# Nanobody mutations against a DUF3572 domain-containing protein from Sphingomonadales

Target sequence: MRPEHPDGKQQAPANGEEAGTLALMALAWTLNDERRAERLLALTGLDADALRAGIGNPATLRAVLEFLADHEPDLIGCADALGIEPTALVAARWELGR

Starting nanobody, numbered sequentially like the target: QVQLQESGGGLVQAGGSLRLSCAASGTIFSGYITGWYRQAPGKEREFVATIFFDDKPAYADSVKGRFTISRDNAKNTVYLQMNSLKPEDTAVYYCAVIRLDGGFRAYWGQGTQVTVSS

A model of the two together, with the target as the first chain:
């Protein structure tokens, strides 16, 4: 059971498609800062071609969320920028892993 | 040298509409991640909308259903259609492109002011 917001928005994704969308937004946020993006690529082992090929791949999107989940300042910064709770990003990771 | 130029901002009444444009030189938008961000006075720059390699869009919850991002690759231009504008949409809007060529780098425009009055 998931809580519902008066605005019609959920804090956590209800399914894999919603989780994938959150991961894509998180990816875009991560890549718009040069140093953060370099850390993402270095820690995940993904390069630019792999990101392009894998943008619809749950495993690739999960790797982005795992990167954020392991780096609390980035997790909080991403959630603030997206207007969601940090737990929504963590839930999205679980959805893409299952 | 990459240059991005936003246009289409201005003053509009609440409930109104604006269409922002971002034209690029020195790079192309096709094949890269592009998007719009905004910054209100005294606040951090926040995500608004992005369009990915496959032209699929994603939006911040606060603008979903009201804003539409699109890309015209022939004109090398990205757009943000903003409908049902609210005073809290008042901000400087920036476009950005994220290049992933061997390393990567984000490039930003100078911004265009949007002011929504009641």
């Amino acid at each position: 059971m998931r809580p519902e917001h008066p605005d019609g928005k959920q804090q956590a994704p209800a399914n894999g498609e919603e989780a994938g969308t959150l991961a894509l937004m998180a990816l875009a946020w991560t890549l718009n800062d040069e140093r953060r993006a370099e850390r993402l690529l270095a820690l995940t082992g993904l390069d630019a071609d792999a990101l392009r090929a894998g943008i619809g791949n749950p495993a690739t999107l999960r790797a982005v969320l795992e990167f954020l989940a392991d780096h609390e300042p980035d997790l909080i910064g991403c959630a603030d920028a997206l207007g969601i709770e940090p737990t929504a990003l963590v839930a999205a990771r679980w959805e893409l892993g299952r | 040298q990459v240059q991005l130029q936003e246009s289409g901002g201005g003053l509009v009444q609440a409930g109104g509409s604006l269409r922002l444009s971002c034209a690029a030189s020195g790079t192309i938008f096709s094949g890269y991640i592009t998007g719009w961000y905004r910054q209100a006075p005294g606040k951090e720059r926040e995500f608004v909308a992005t369009i990915f390699f496959d032209d699929k869009p994603a939006y911040a919850d606060s603008v979903k259903g009201r804003f539409t991002i699109s890309r015209d690759n022939a004109k090398n231009t990205v757009y943000l259609q903003m409908n049902s504008l609210k005073p809290e949409d008042t901000a400087v809007y920036y476009c950005a492109v994220i290049r992933l060529d061997g390393g990567f780098r984000a490039y930003w425009g100078q911004g265009t002011q949007v002011t929504v009055s009641s």

The structures and effects described here are computed predictions that no experiment has verified.

## I33V

Is the I33V mutant better, worse or tied with the starting design? It is predicted to be far worse. In CDR1, the binder's I33 only grazes target A28 and L31, yet with valine the complex has no reliable modelled arrangement. Such light contacts do not explain so large an effect, though the lost methylene group may help support the binder's own loops.

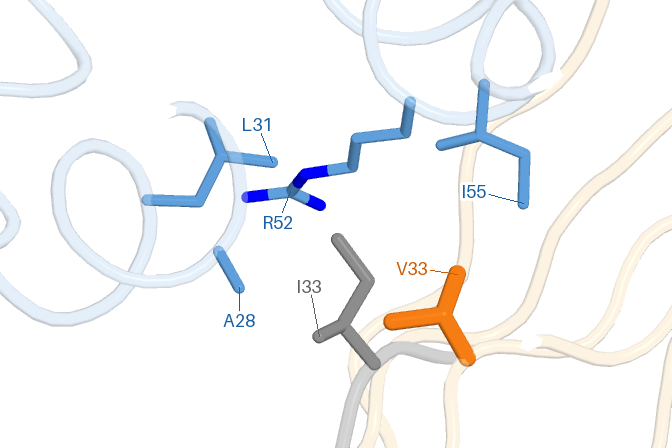
I33V near target A28, L31, R52 and I55, with the old side chain in gray, the new one in orange and target residues in blue. Each close-up shows one of several predicted models, with close polar atoms joined by dashes; some don't hold up in repeat predictions, and the text doesn't count them.

## F104V

How does F104V alter the way the binder recognises the target? Predicted recognition improves greatly. This CDR3 position rests against target L31, A37 and L41 both before and after the mutation, so the gain comes without new partners. A compact, branched side chain may fit this hydrophobic patch more comfortably than an aromatic ring. The mutant becomes the current lead.

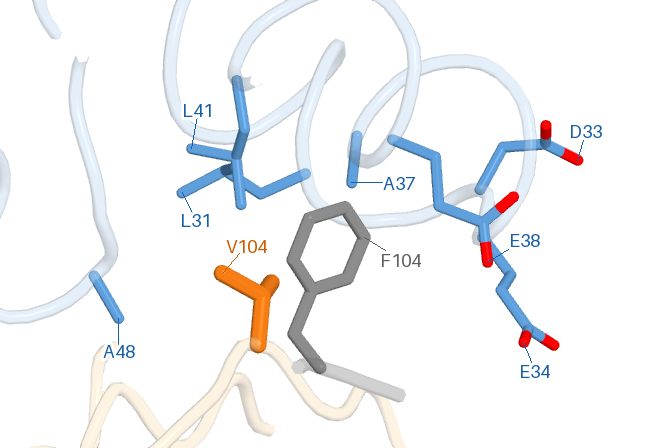
F104V with its target neighbours, including L31, A37 and L41.

## F53W

What does F53W do to binding? It is predicted to impair it, so F53 stays. In CDR2, phenylalanine and tryptophan both lie against target R52 and I55. An aromatic face suits the flat end of arginine and the hydrocarbon of isoleucine, but the larger ring reaches no further residues and may be harder to accommodate.

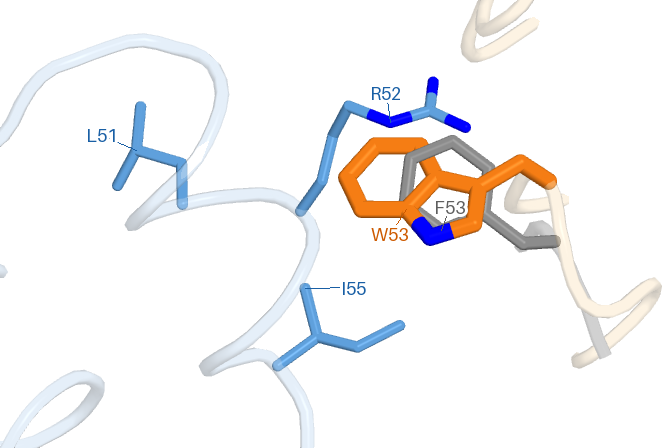
F53W beside target L51, R52 and I55.

## I33M

Would I33M help or hurt the interaction? The prediction is that it hurts, and the current lead stands. Methionine presses more firmly against target A28 than isoleucine does, so closer contact alone is not enough. Since valine also fares poorly, this CDR1 position may depend on isoleucine's particular combination of length and branching.

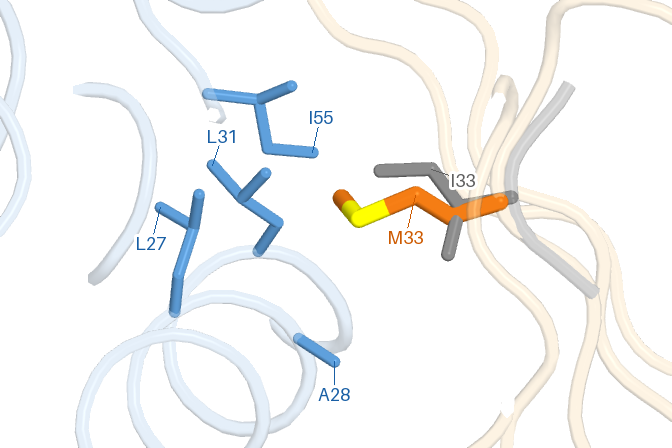
I33M near target L27, A28, L31 and I55.

## T50N

Is binding lost with T50N? No, it is predicted to strengthen. In CDR2 of the current lead, T50 just brushes target A28, whereas asparagine lightly reaches L24, M25 and A28. A modest polar side chain may cover a little more of this helix without crowding it. N50 joins V104 in the current lead.

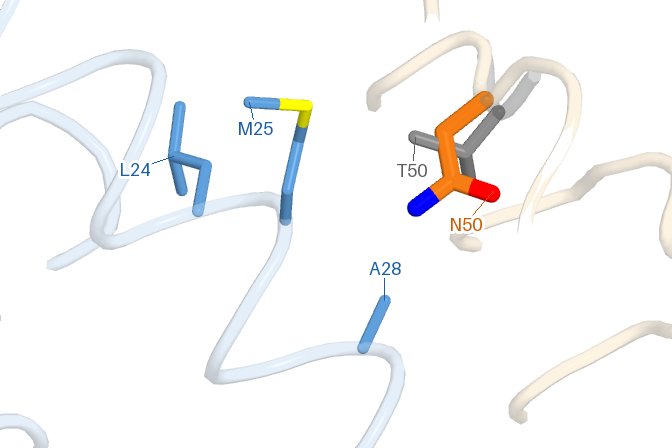
T50N facing target L24, M25 and A28.

## G31L and A96W

Is there any binding benefit from G31L with A96W? None: the pair is a large predicted liability and is dropped. The binder shifts to a different pose. In CDR1, G31 skims target R52, but leucine finds no steady partner. At the base of CDR3, A96 skims target N32, while tryptophan brushes L24 instead. Added bulk at either small residue could be responsible.

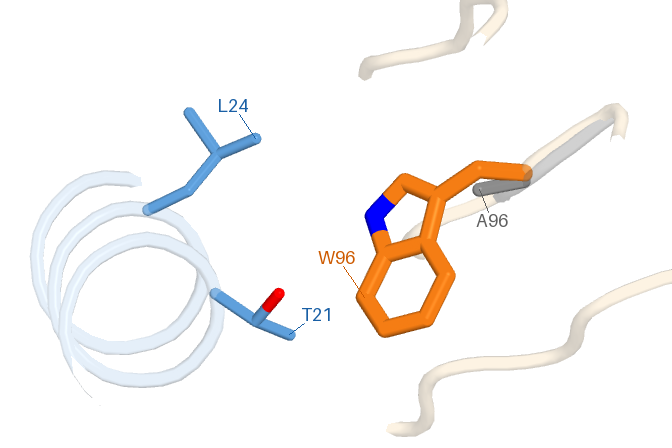
A96W near target T21 and L24, with the old binder laid onto the new pose.

## N50L

Does N50L come out better, worse or tied? It is predicted to be far worse, and N50 stays. Asparagine's light contacts with target L24, M25 and A28 give way to a complex that cannot be placed with confidence. Leucine might seem a natural match for these nonpolar residues, but its two methyl groups may need more room than asparagine's flat amide.

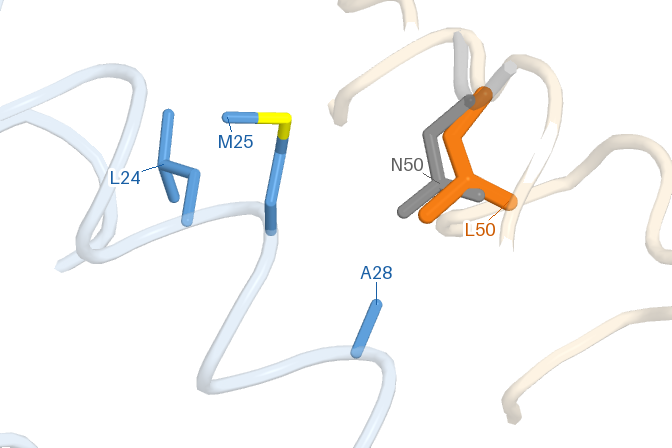
N50L near target L24, M25 and A28, with the mutant laid onto the earlier design's pose.

## Y32N

How does Y32N change recognition? Predicted recognition is essentially unchanged, and the current lead keeps Y32. This CDR1 tyrosine has no steady target contact, and asparagine only grazes target R52. The ring appears to contribute little to the interface, and the faint new contact brings no clear advantage.

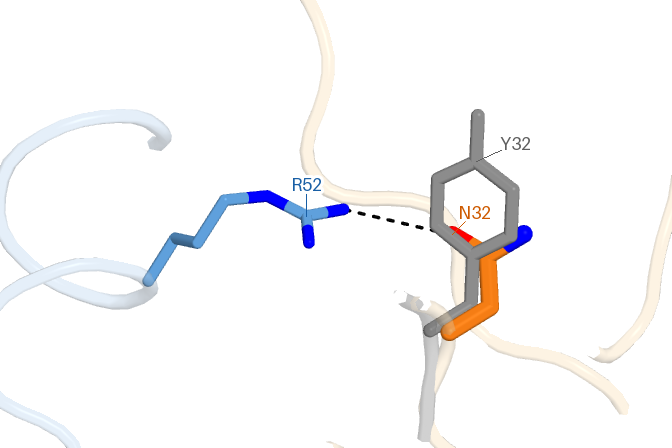
Y32N near target R52.

## L100F

What effect does L100F have on binding? It severely impairs predicted binding and is set aside. In CDR3, L100 nestles against target A48 and R52. Phenylalanine sits instead against target A28 and N32, with the binder in another pose. The ring is hydrophobic too, but may be too broad and rigid for leucine's site.

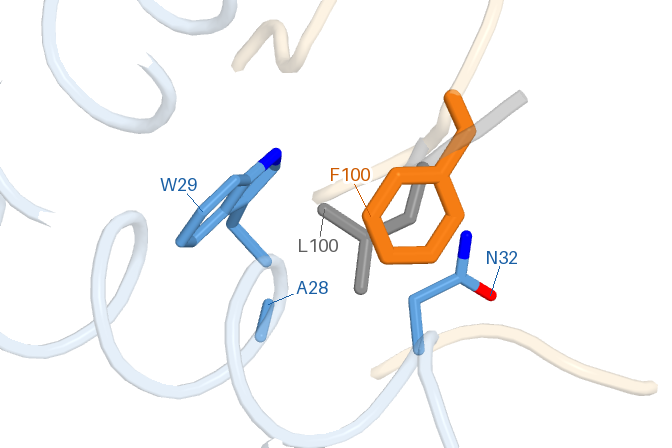
L100F near target A28, W29 and N32, with the old binder laid onto the new pose.

## N50G

Does N50G help or hurt? It is expected to hurt, so N50 remains. Glycine gives up the light contacts with target L24, M25 and A28. Elsewhere, binder V104 gains contact with target A37, but binder A58 loses its hold on M25. Together with the leucine result, this suggests that position 50 needs some side chain, within tight limits of size and shape.

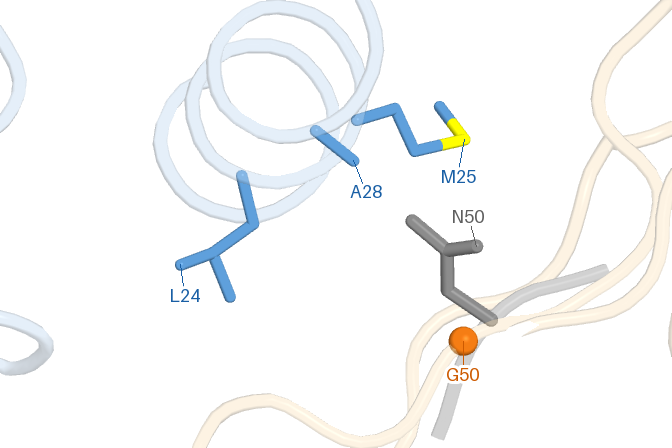
N50G facing target L24, M25 and A28.

## A96V

Does A96V cost binding? Yes, predicted binding declines, and A96 is kept. Alanine lightly meets target N32, whereas valine has no lasting target contact and the binder sits differently. Both mutants that enlarge this residue change the pose, hinting that space at the base of CDR3 is limited, although only this one tests the position alone.

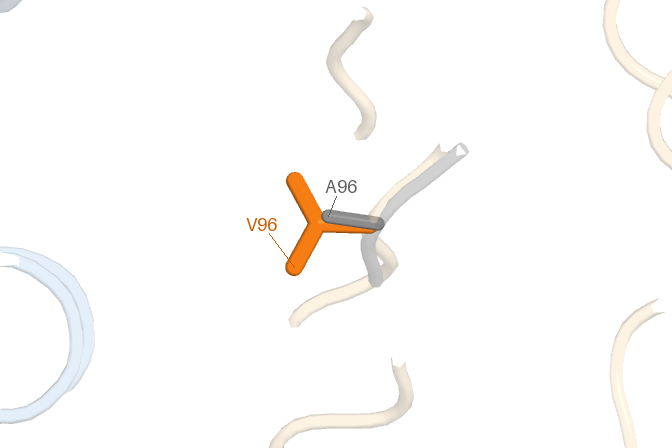
A96V, with the old binder laid onto the new pose and no target residue close enough to draw.

## F52Y and F53M

Do F52Y and F53M together bring any benefit? No, they are predicted to be highly damaging, and neither is kept. In the current lead's CDR2, F52 leans on target L24, and F53 on target R52 and I55. The mutant has no dependable modelled pose. Adding a hydroxyl beside a nonpolar surface or removing an aromatic face could each be costly, but the two effects cannot be separated.

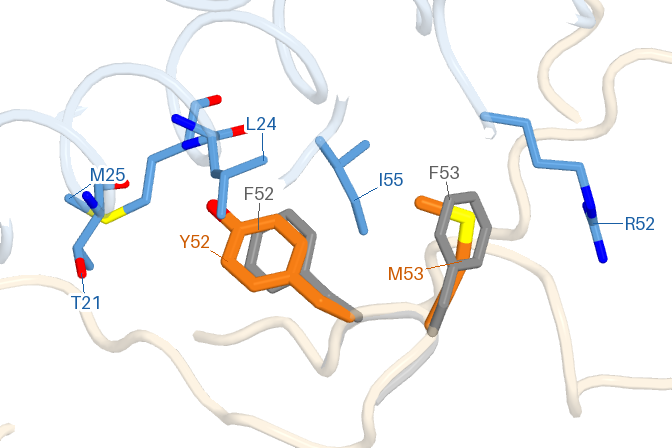
F52Y and F53M near target L24, M25, R52 and I55, with the mutant laid onto the earlier design's pose.

## L100K

Is L100K an improvement, a setback or a tie? It is a large predicted setback, and L100 stays. Leucine fits against target A48 and R52, while lysine leaves the binder's placement uncertain. A positive charge beside arginine may be unwelcome. Uncharged phenylalanine also fares badly, however, so the broader requirement seems to be a nonpolar side chain of leucine's shape.

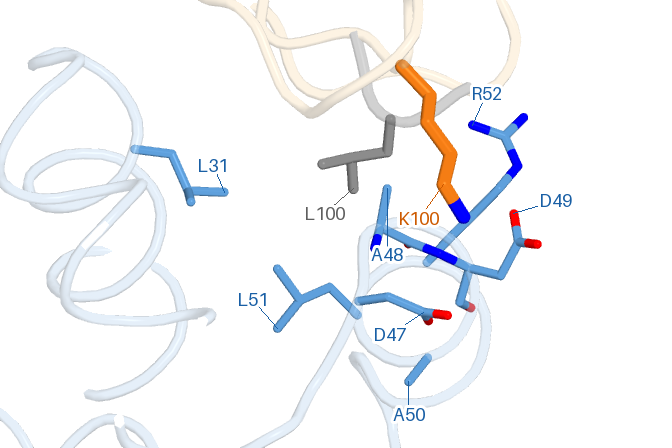
L100K near target L31, A48, L51 and R52, with the mutant laid onto the earlier design's pose.

## F52L and L100T

How do F52L and L100T alter recognition? Predicted recognition worsens sharply, leaving the current lead in place. In a changed pose, binder position 52 moves from target L24 to R52 and I55. Position 100 leaves target A48 and R52 for A28 and N32, hydrogen-bonding to N32 through both backbone and side chain. These new bonds apparently cannot compensate for the original hydrophobic fit, though neither mutation can be blamed alone.

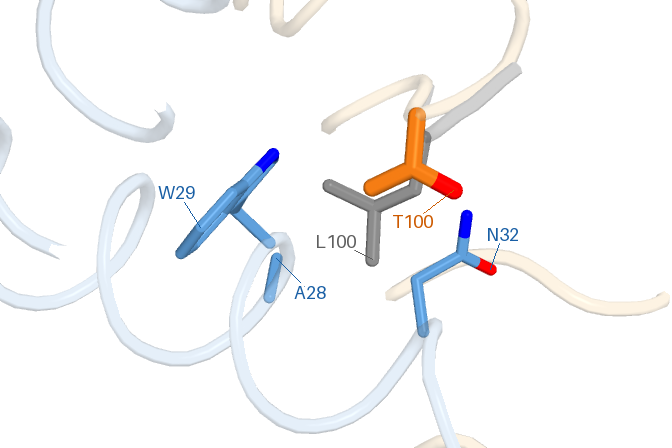
L100T near target A28, W29 and N32, with the old binder laid onto the new pose.

## I28T

What does I28T do to binding? It leaves predicted binding about the same and is not carried forward. Neither isoleucine nor threonine makes steady target contact from this CDR1 position, which probably explains why a switch from nonpolar to polar matters so little.

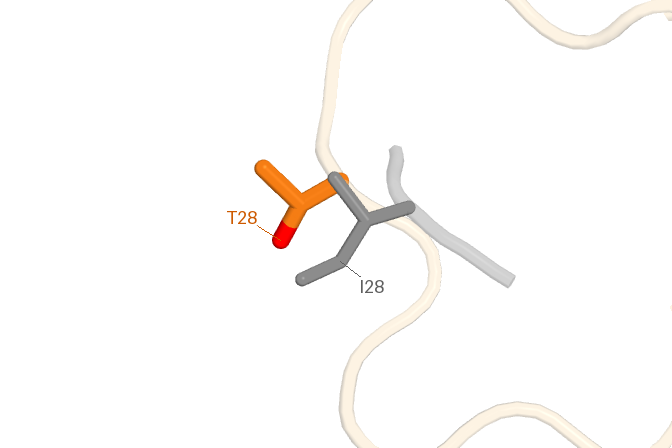
I28T, with no target residue close enough to draw.

## F53W and G103R

Would F53W with G103R help or hurt? The pair is predicted to hurt badly and is dropped. The pose changes, taking binder position 53 from target R52 and I55 to A28 and L31. In CDR3, G103 grazes target A48, whereas arginine brushes D80, A81 and G83. F53W alone is a milder loss on an earlier lead, so the bulky, charged arginine may add to the damage.

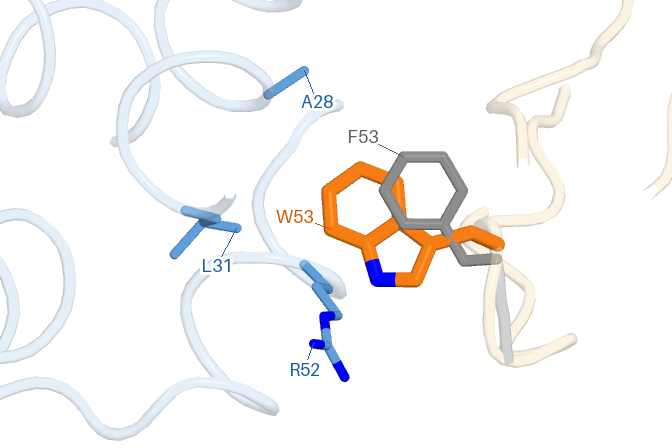
F53W near target A28, L31 and R52, with the old binder laid onto the new pose.

## I98S

Is binding lost with I98S? No, the prediction is a gain. In CDR3, I98 lies against target A28, L31 and N32. Serine stays in contact with L31 and forms hydrogen bonds to the L31 backbone and to N32, so its hydroxyl appears well matched to this polar spot at the end of a helix.

Its smaller size may also let the surfaces close up: binder Y37, N50 and F52 gain contact with target N32, A28 and L27, respectively. S98 joins N50 and V104 in the current lead.

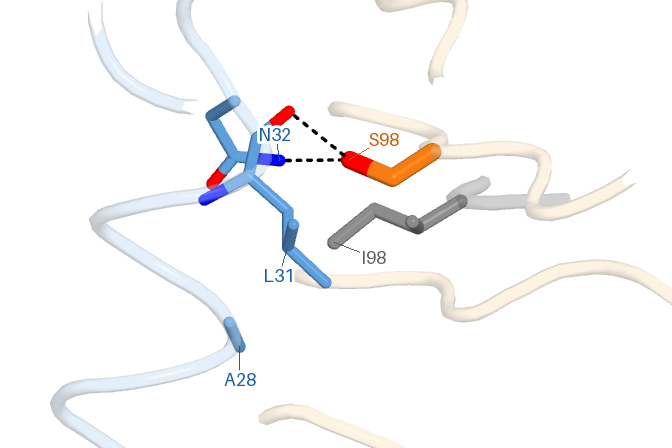
I98S beside target A28, L31 and N32.

## N50T and R105S

Is there any benefit from N50T with R105S? Yes, a predicted benefit, and both enter the current lead. Position 50 rests against target A28 as either asparagine or threonine, and CDR3 position 105 only skims target E34 as either arginine or serine. Elsewhere, binder K56 gains contact with target L24.

The contacts do not reveal which mutation helps. Asparagine outperforms threonine when I98 is present, so either that preference depends on the neighbours or R105S outweighs the cost of restoring threonine.

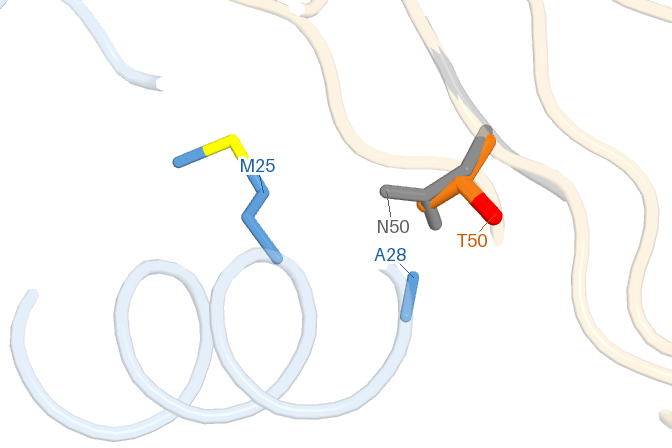
N50T facing target M25 and A28.

## What this target wants from a binder

The best design overall carries I98S, F104V and R105S, with position 50 back at threonine. It is predicted to bind far better than the starting nanobody, through a confidently modelled interface.

Final sequence: QVQLQESGGGLVQAGGSLRLSCAASGTIFSGYITGWYRQAPGKEREFVATIFFDDKPAYADSVKGRFTISRDNAKNTVYLQMNSLKPEDTAVYYCAVSRLDGGVSAYWGQGTQVTVSS

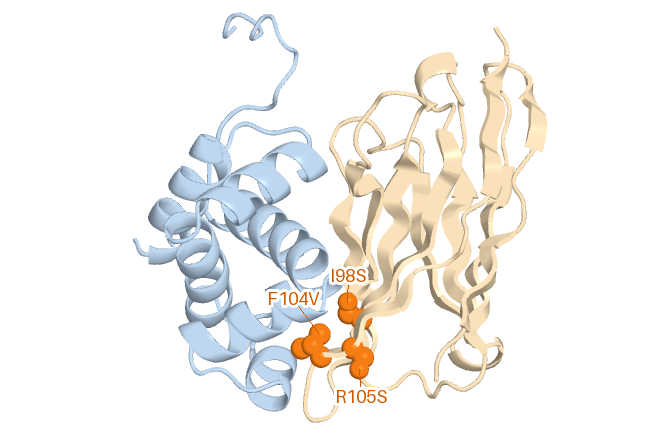
The whole final complex, with the target in pale blue, the binder in pale orange and side chains that differ from the start as orange spheres.

The predictions favor closely fitting hydrophobic side chains over a largely helical target surface. In CDR3, they favor a compact valine at 104 against target L31, A37 and L41, and leucine at 100 against L31, A48, L51 and R52. In CDR2, they favor keeping both phenylalanines: F52 covers target L24, L27, A28 and I55, while F53 meets R52 and I55. Position 50, facing target A28, suits a modest polar residue such as threonine or asparagine.

Around target N32, the predictions favor hydrogen bonding. Binder S98 bonds to N32 and the L31 backbone, framework Y37 to N32, and framework W108 to the N32 backbone. Nearby, the backbone of binder A106 bonds to target E34. Framework F47 extends the interface to target M25 and L82 and shares a backbone hydrogen bond with A81. Apart from S98, these positions are untested by mutation.

The predictions argue against valine or methionine at binder position 33, leucine or glycine at 50, tryptophan at 53, enlargement of A96, and phenylalanine or lysine at 100. Binder positions 28 and 32 tolerate the polar substitutions tried. Across this interface, the predictions favor fit and well-placed hydrogen bonds over added bulk.